# Designing a nanobody against CutA1

The target is CutA1, a bacterial divalent ion tolerance protein.

Target sequence: MRYCVVITTCAKKEEAEALAAKILEKKLAACVQLSEIQSFYEWDGKICNVSEIKLMLKTRTVLYPQLEACIVENHRYDVPEIIQLPIHAGLNAYLNWLNDVTQGGDAEE

Starting nanobody: QLQLVESGGGLVQAGGSMRLSCAASRNIDSFAMGWHRQAPGKQRELVAKILDKYIKYADSVKGRFTISRDNTKNTVYLQMNSLKVEDTAVYYCAATPVNSLEKYWGQGTQVTVSS

In silico complex, binder last:
Amino acid sequence: MRYCVVITTCAKKEEAEALAAKILEKKLAACVQLSEIQSFYEWDGKICNVSEIKLMLKTRTVLYPQLEACIVENHRYDVPEIIQLPIHAGLNAYLNWLNDVTQGGDAEE
Amino acid sequence: QLQLVESGGGLVQAGGSMRLSCAASRNIDSFAMGWHRQAPGKQRELVAKILDKYIKYADSVKGRFTISRDNTKNTVYLQMNSLKVEDTAVYYCAATPVNSLEKYWGQGTQVTVSS
Repeated sequence: MRYCVVITTCAKKEEAEALAAKILEKKLAACVQLSEIQSFYEWDGKICNVSEIKLMLKTRTVLYPQLEACIVENHRYDVPEIIQLPIHAGLNAYLNWLNDVTQGGDAEE
Repeated sequence: QLQLVESGGGLVQAGGSMRLSCAASRNIDSFAMGWHRQAPGKQRELVAKILDKYIKYADSVKGRFTISRDNTKNTVYLQMNSLKVEDTAVYYCAATPVNSLEKYWGQGTQVTVSS
């Protein structure tokens, strides 16, 4: 797939905003969408329920390695959640815009 | 639930080499691992950290120290070359779980570099 969504999470909105700004500054994503979420998971034998900020990043698949590295470098967690979901289809005008505003898009990487 | 035990510290001459080891009490595949140090009168500082292929070093040790890990032995290493008197400190092993700022710490091992 030529395009993808990358998901990561931050504990606080301010952290998510700072990470989003860094990613956009480097043109590693066209759009970073933030949403407030509740996360349930087991930790140390207990079910935890915490508030977090989910980041959904729209980008080109070829940029994923650089995007992952950027997130690891700039994330407050040493082991953040980072996963990639392929985009099977989208409106051509939107995907063309996604390509044009990300690093190296005009050069057909 | 994770215990870390450092070893390999001691006295070494400036310009020498030393290798520190950190044994974990359980599997460390999902942890970021690192070494920190604390010199007398100073705050604890990051020396090196490793998460899969991502490795970061403090500027003061780049080119002289190498962090590595062997997940099959639940062990992390710090190879220290070209040691300087200013590298004298207690060295601590640290492990960080997924999505956390909290670290598991070892008890520390003393490294003393004499001129």

The target's site spans a helix bearing Glu68, Ala69, Val72 and Glu73, a loop from Arg76 to Glu81, and the strand residues Tyr41 and Trp43. The nanobody's CDR2 faces the helix, while CDR3 meets the loop and strand.

Numbering is sequential along each chain, not by an antibody scheme, and residues below belong to the binder unless marked as the target's. All structures and outcomes are computed, and none is confirmed by experiment. Each trial edits the running best, initially the starting nanobody.

## 1. Leu51→Val/Lys53→Tyr

In CDR2, Leu51 rests against target Val72 and Val79, and Lys53 grazes target Glu68. The variant is predicted to be about as effective a binder, so the running best stays. Val51 only skims the surface, while Tyr53 hydrogen-bonds to target Glu68; the new bond may offset the lost packing.

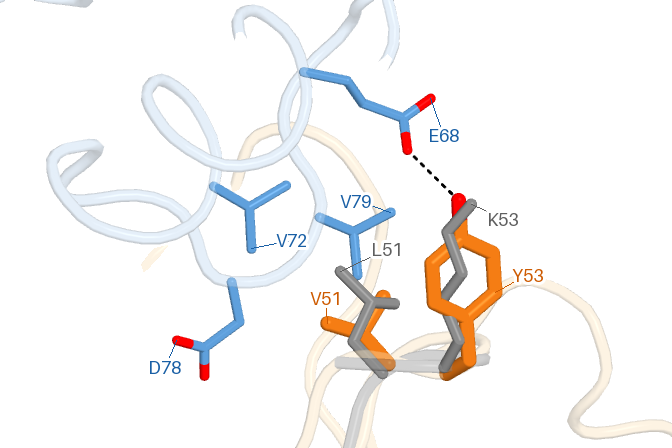
Leu51→Val/Lys53→Tyr, with old side chains gray, new ones orange, and target Glu68, Val72, Asp78 and Val79 blue. The close-ups each come from a single predicted structure, whose polar contacts are dashed; the text follows the consensus of the predictions, so the two can differ.

## 2. Asn99→Asp/Leu101→Phe

In CDR3, Asn99 touches target Tyr77 and hydrogen-bonds to the target backbone at Val79 and Glu81. Leu101 lies against target Arg76 and Tyr77. The predicted binding call is a large loss, and neither edit is kept. No reliable pose emerges. A negative charge may suit this acidic loop poorly, but either edit could be responsible.

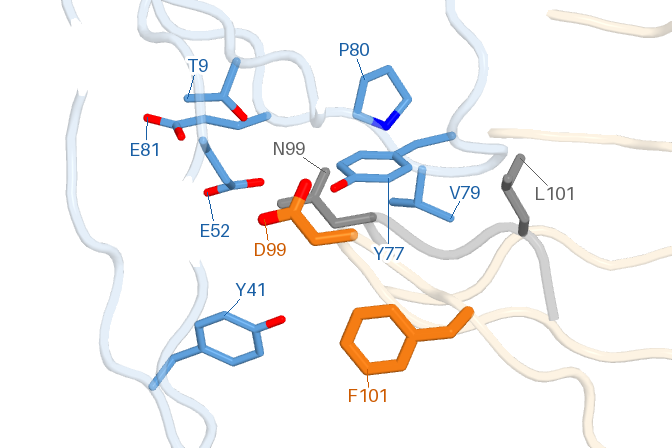
Asn99→Asp/Leu101→Phe near target Tyr77, Val79 and Glu81.

## 3. Phe31→Val/Tyr54→Asn

Phe31 in CDR1 brushes target Val79. Tyr54 in CDR2 covers target Glu68, Ala69 and Val72, hydrogen-bonding to the glutamate. Modelled binding is severely impaired, and the pair is dropped. The binder's placement becomes uncertain; plausibly, asparagine is too small to cover the helix.

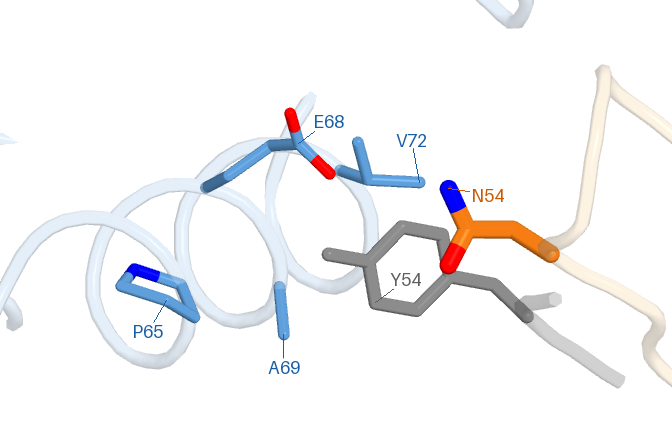
Tyr54→Asn near target Glu68, Ala69 and Val72.

## 4. Ser100→Thr/Leu101→Glu

In CDR3, Ser100 lightly touches target Tyr77 and Asp78, and Leu101 leans on target Arg76 and Tyr77. Applied to the running best, the pair favors predicted binding and is carried forward. Thr100 remains peripheral. Glu101 keeps the packing and adds a salt bridge to target Arg76, which may outweigh repulsion from nearby target Glu15, although neither edit is tested alone.

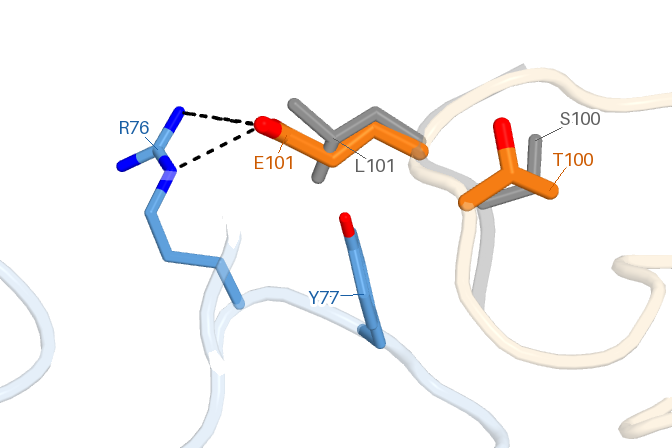
Ser100→Thr/Leu101→Glu beside target Arg76 and Tyr77.

## 5. Thr100→Tyr/Glu101→Ile

Thr100 skims the target loop, and Glu101 pairs with target Arg76. Per the model, these edits probably lower affinity sharply, so both are discarded. Tyr100 reaches target Trp43, and Ile101 keeps the packing without the salt bridge. Hydrophobic contact seems a poor substitute for the charge pair, though the bulky tyrosine may also cost something.

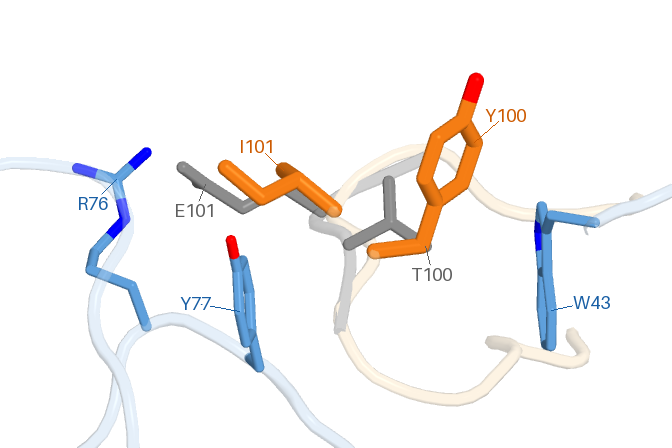
Thr100→Tyr/Glu101→Ile with target Trp43, Arg76 and Tyr77.

## 6. Tyr54→Met

Tyr54 lies along the target helix, bonded to its Glu68. Per the model, methionine probably impairs recognition severely, and tyrosine stays. Met54 still touches target Ala69 and Val72 but loses target Glu68, and Leu51 comes off target Val79. This single edit suggests that hydrophobicity alone cannot replace the ring and its hydroxyl.

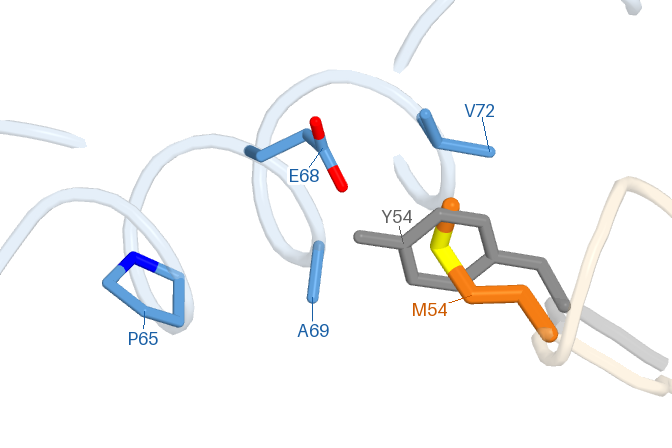
Tyr54→Met beside target Glu68, Ala69 and Val72.

## 7. Lys53→His/Val98→Tyr

Lys53 grazes target Glu68, and Val98 in CDR3 sits on target Val79. The variant is a stronger predicted binder and becomes the running best. His53 stays marginal, whereas Tyr98 spreads across target Tyr41, Val79, Pro80 and Glu81, making the larger ring the likelier, though unproven, cause.

Elsewhere, Tyr54 gains a hydrogen bond to the backbone of target Ala69, and Leu51 loses target Val79. Asn99 trades its bond to target Glu81 for bonding and packing with target Tyr41.

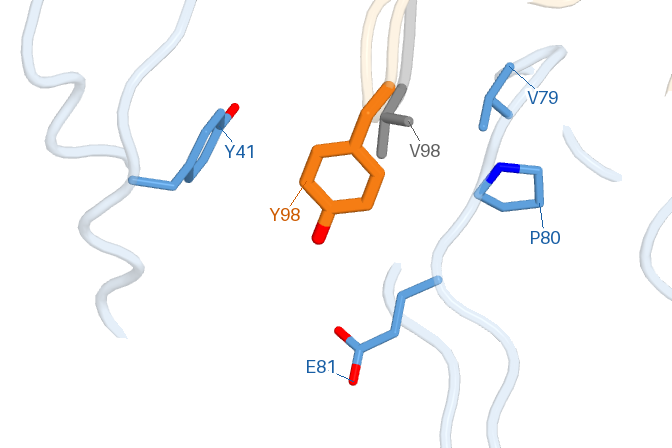
Val98→Tyr with target Tyr41, Val79, Pro80 and Glu81.

## 8. Ala32→Tyr/Thr96→Ile

Ala32 in CDR1 and Thr96 in CDR3 both abut target Asp78, and Thr96 hydrogen-bonds to it. The computed binding call is a large loss, so the running best stands. The pose is too uncertain to read, but larger side chains may crowd the aspartate, and isoleucine offers it no hydroxyl.

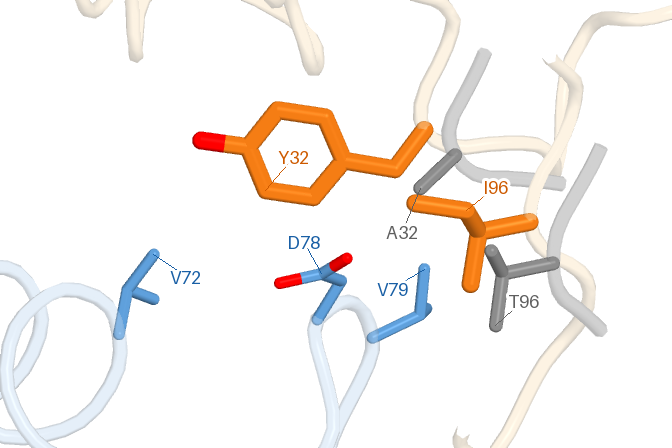
Ala32→Tyr/Thr96→Ile near target Val72, Asp78 and Val79.

## 9. Lys56→Tyr/Pro97→Tyr

Lys56 in CDR2 forms a salt bridge with target Glu73, and Pro97 in CDR3 rests on target Trp43. Predicted binding is greatly impaired, and neither edit is kept. Tyr56 finds no stable partner, while Tyr97 still meets the tryptophan. Tyr54 loses its bond to target Ala69, and Tyr98 leaves target Val79 and Pro80. Both the missing charge pair and a reshaped CDR3 could contribute.

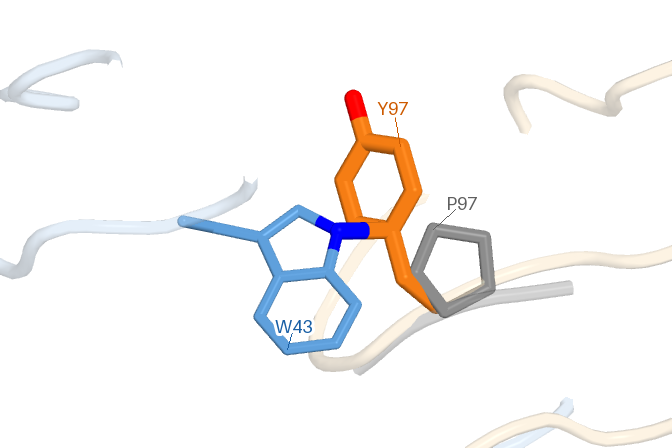
Pro97→Tyr beside target Trp43.

## 10. Ser30→Arg/Tyr54→Met

Ser30 in CDR1 brushes target Val79, and Tyr54 now hydrogen-bonds to target Glu68 and Ala69. Applied to the running best, the pair disfavors modelled binding and is dropped. Arg30 remains marginal. Met54 touches target Ala69 and Val72 without tyrosine's hydrogen bonds, whose absence probably explains the decline.

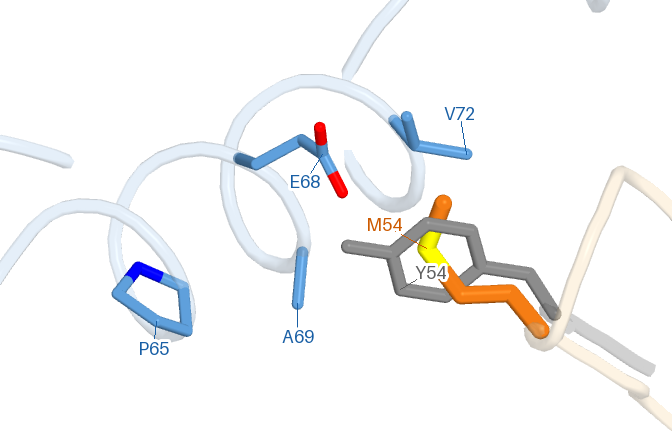
Tyr54→Met with target Pro65, Glu68, Ala69 and Val72.

## 11. Lys49→Val/Tyr54→Phe

Lys49 in CDR2 makes a salt bridge with target Asp78, and Tyr54 bonds to the target helix. Per the model, affinity probably falls steeply, so both residues stay. No dependable pose results. The edits remove a positive charge and a hydroxyl that each served an acidic partner, and either removal could matter.

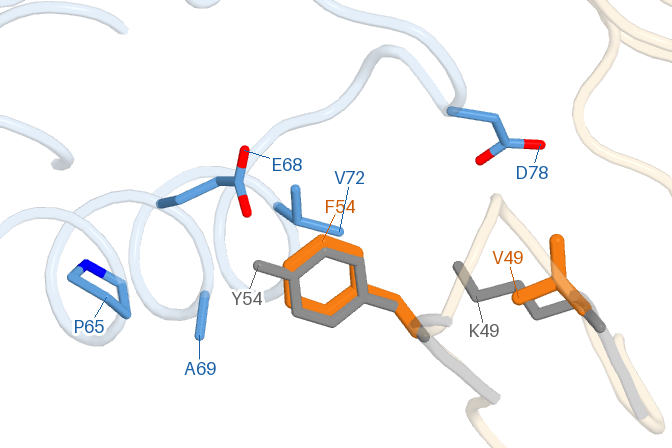
Lys49→Val/Tyr54→Phe near target Glu68, Ala69, Val72 and Asp78.

## 12. Tyr54→Lys/Glu101→Tyr

Tyr54 covers the target helix, while Glu101 pairs with target Arg76. Per the model, recognition probably suffers badly, and the pair is discarded. The binder cannot be placed with confidence, perhaps because it gives up both the ring on the helix and the salt bridge.

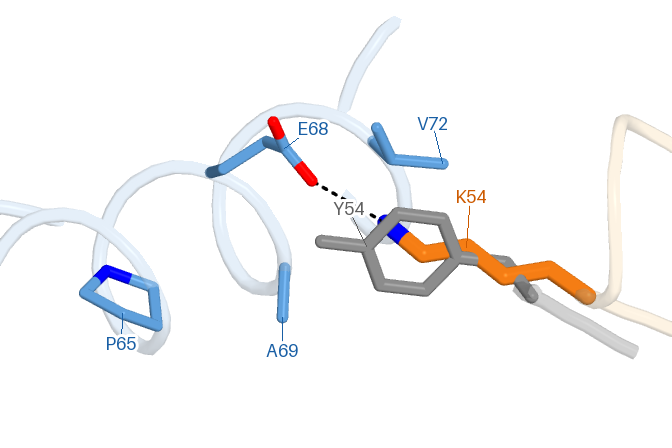
Tyr54→Lys near target Glu68, Ala69 and Val72.

## 13. Pro97→Met

Pro97 sits against target Trp43. The variant is a weaker predicted binder, so proline stays. Met97 keeps that contact, but Thr96 loses its hydrogen bond to target Asp78 and Tyr98 leaves target Pro80. Proline's rigid backbone probably helps position its neighbors.

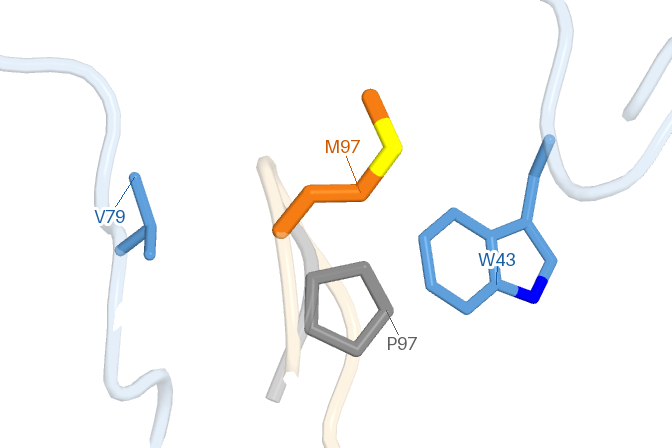
Pro97→Met with target Trp43 and Val79.

## 14. Ser30→Thr/Glu101→Leu

Ser30 grazes target Val79, and Glu101 bridges to target Arg76. The predicted binding call is a loss, and neither edit is retained. Thr30 stays peripheral, Leu101 preserves the packing without the bridge, and Tyr54 loses its bond to target Ala69. Together with trial 4, this suggests that the charge at position 101 is useful.

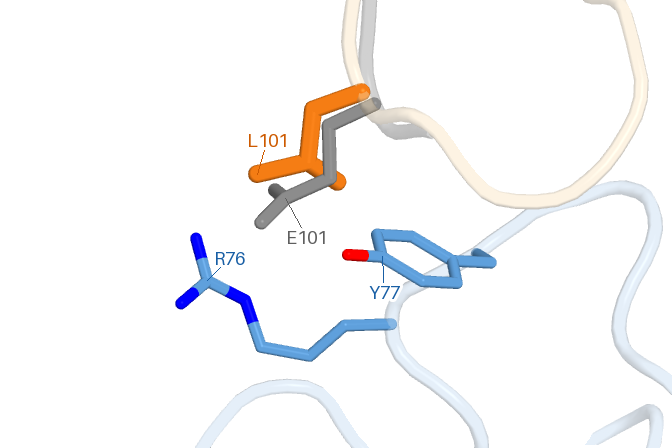
Glu101→Leu beside target Arg76 and Tyr77.

## 15. Leu51→His/Pro97→Asp

Leu51 contacts target Val72, and Pro97 contacts target Trp43. Computed binding is heavily impaired, leaving the running best unchanged. The new contacts cannot be assigned reliably. Both edits put polar groups where nonpolar ones packed, which may be costly.

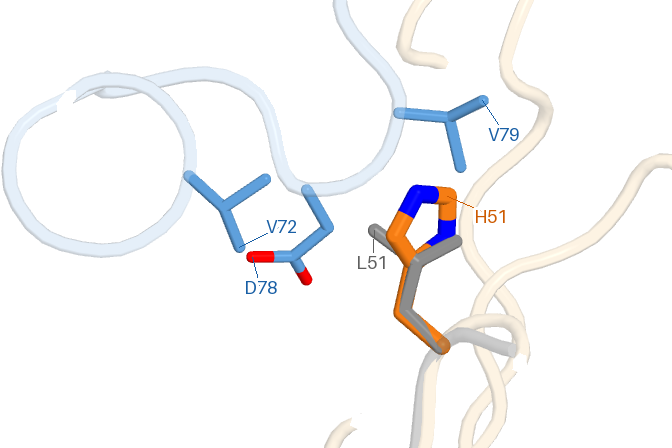
Leu51→His, laid onto the earlier design's pose, with target Val72, Asp78 and Val79.

## 16. Thr96→Ser

Thr96 touches and hydrogen-bonds to target Asp78. Applied to the running best, the edit favors predicted binding and is carried forward. Ser96 keeps both interactions, while Tyr98 loses packing with target Pro80, and Asn99 with target Tyr41. The contacts do not explain the gain, though removing a methyl group might ease crowding.

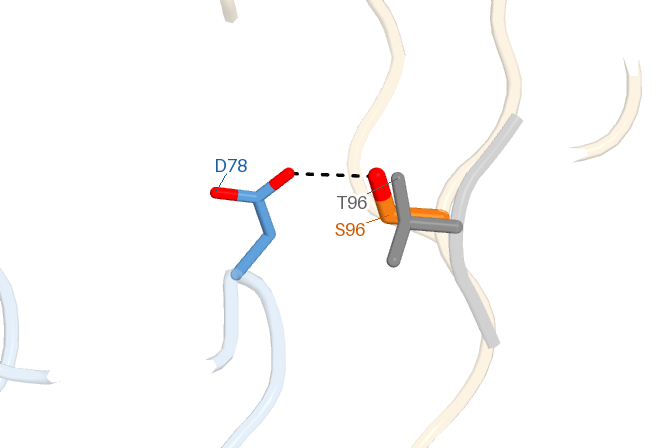
Thr96→Ser beside target Asp78.

## 17. Pro97→Met/Asn99→Ala

Pro97 meets target Trp43. Asn99 now hydrogen-bonds to target Tyr41 and Glu52, touches target Tyr77 and pairs backbones with target Val79. Per the model, affinity probably drops sharply, and the pair is rejected. Met97 still meets the tryptophan. Ala99 keeps the loop contacts and bonds to target Tyr41 through its backbone, but loses target Glu52. The missing amide may compound the cost of Pro97→Met seen in trial 13.

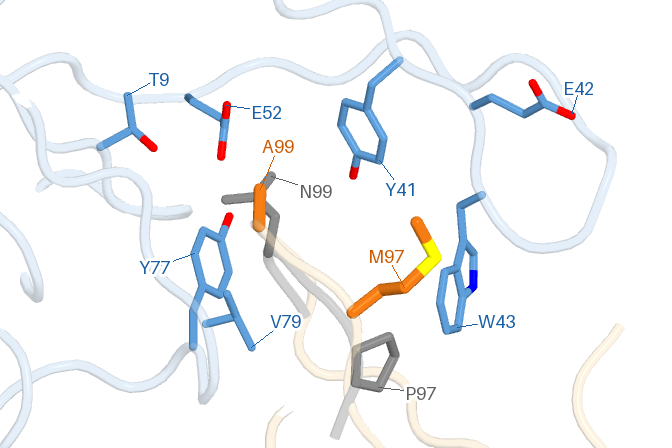
Pro97→Met/Asn99→Ala with target Tyr41, Trp43, Glu52, Tyr77 and Val79.

## 18. Ser96→Tyr/Pro97→Tyr

Ser96 hydrogen-bonds to target Asp78, and Pro97 lies on target Trp43. Per the model, recognition is probably much poorer, and neither edit is kept. The tyrosines touch the same partners, but the hydrogen bond disappears, Ala32 leaves target Asp78, and Lys56 loses target Glu73. Asn99 rearranges against target Tyr41, and Glu102 reaches target Trp43. The added bulk seems to shift the interface.

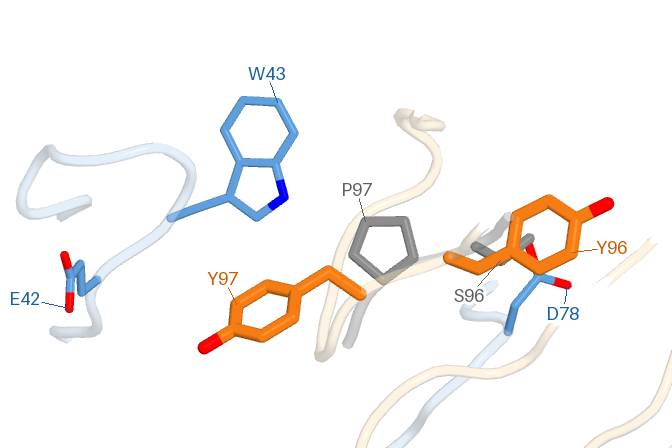
Ser96→Tyr/Pro97→Tyr with target Glu42, Trp43 and Asp78.

## The final design

The overall best comes from trial 16 and carries Lys53→His/Thr96→Ser/Val98→Tyr/Ser100→Thr/Leu101→Glu. It is predicted to bind far better than the start, with a confidently modelled interface.

Final sequence: QLQLVESGGGLVQAGGSMRLSCAASRNIDSFAMGWHRQAPGKQRELVAKILDHYIKYADSVKGRFTISRDNTKNTVYLQMNSLKVEDTAVYYCAASPYNTEEKYWGQGTQVTVSS

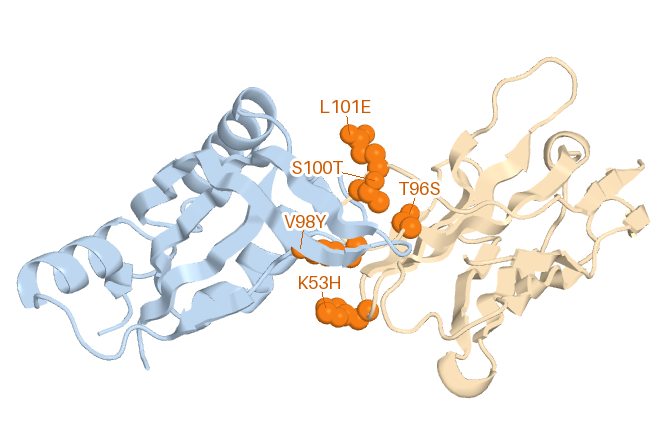
The final complex, with the target pale blue, the binder pale orange, and side chains that differ from the start as orange spheres.

## What this target wants

Along the target helix, the predictions favor tyrosine at binder position 54, combining packing with hydrogen bonds, flanked by nonpolar Leu51 and positive Lys56. Around target Asp78, they favor a small hydroxyl side chain at 96, alongside compact Ala32 and salt bridges from Lys49 and the untested Lys103. Elsewhere in CDR3, they favor rigid proline at 97, a broad aromatic at 98, an amide at 99, and glutamate at 101 facing target Arg76.

Single edits support only the preferences at 54, 96 and 97; the others are inferred from paired edits and contacts. The predictions argue against crowding target Asp78, replacing Pro97, putting polar groups on the nonpolar contacts, and trading salt bridges or hydrogen bonds for hydrophobic bulk.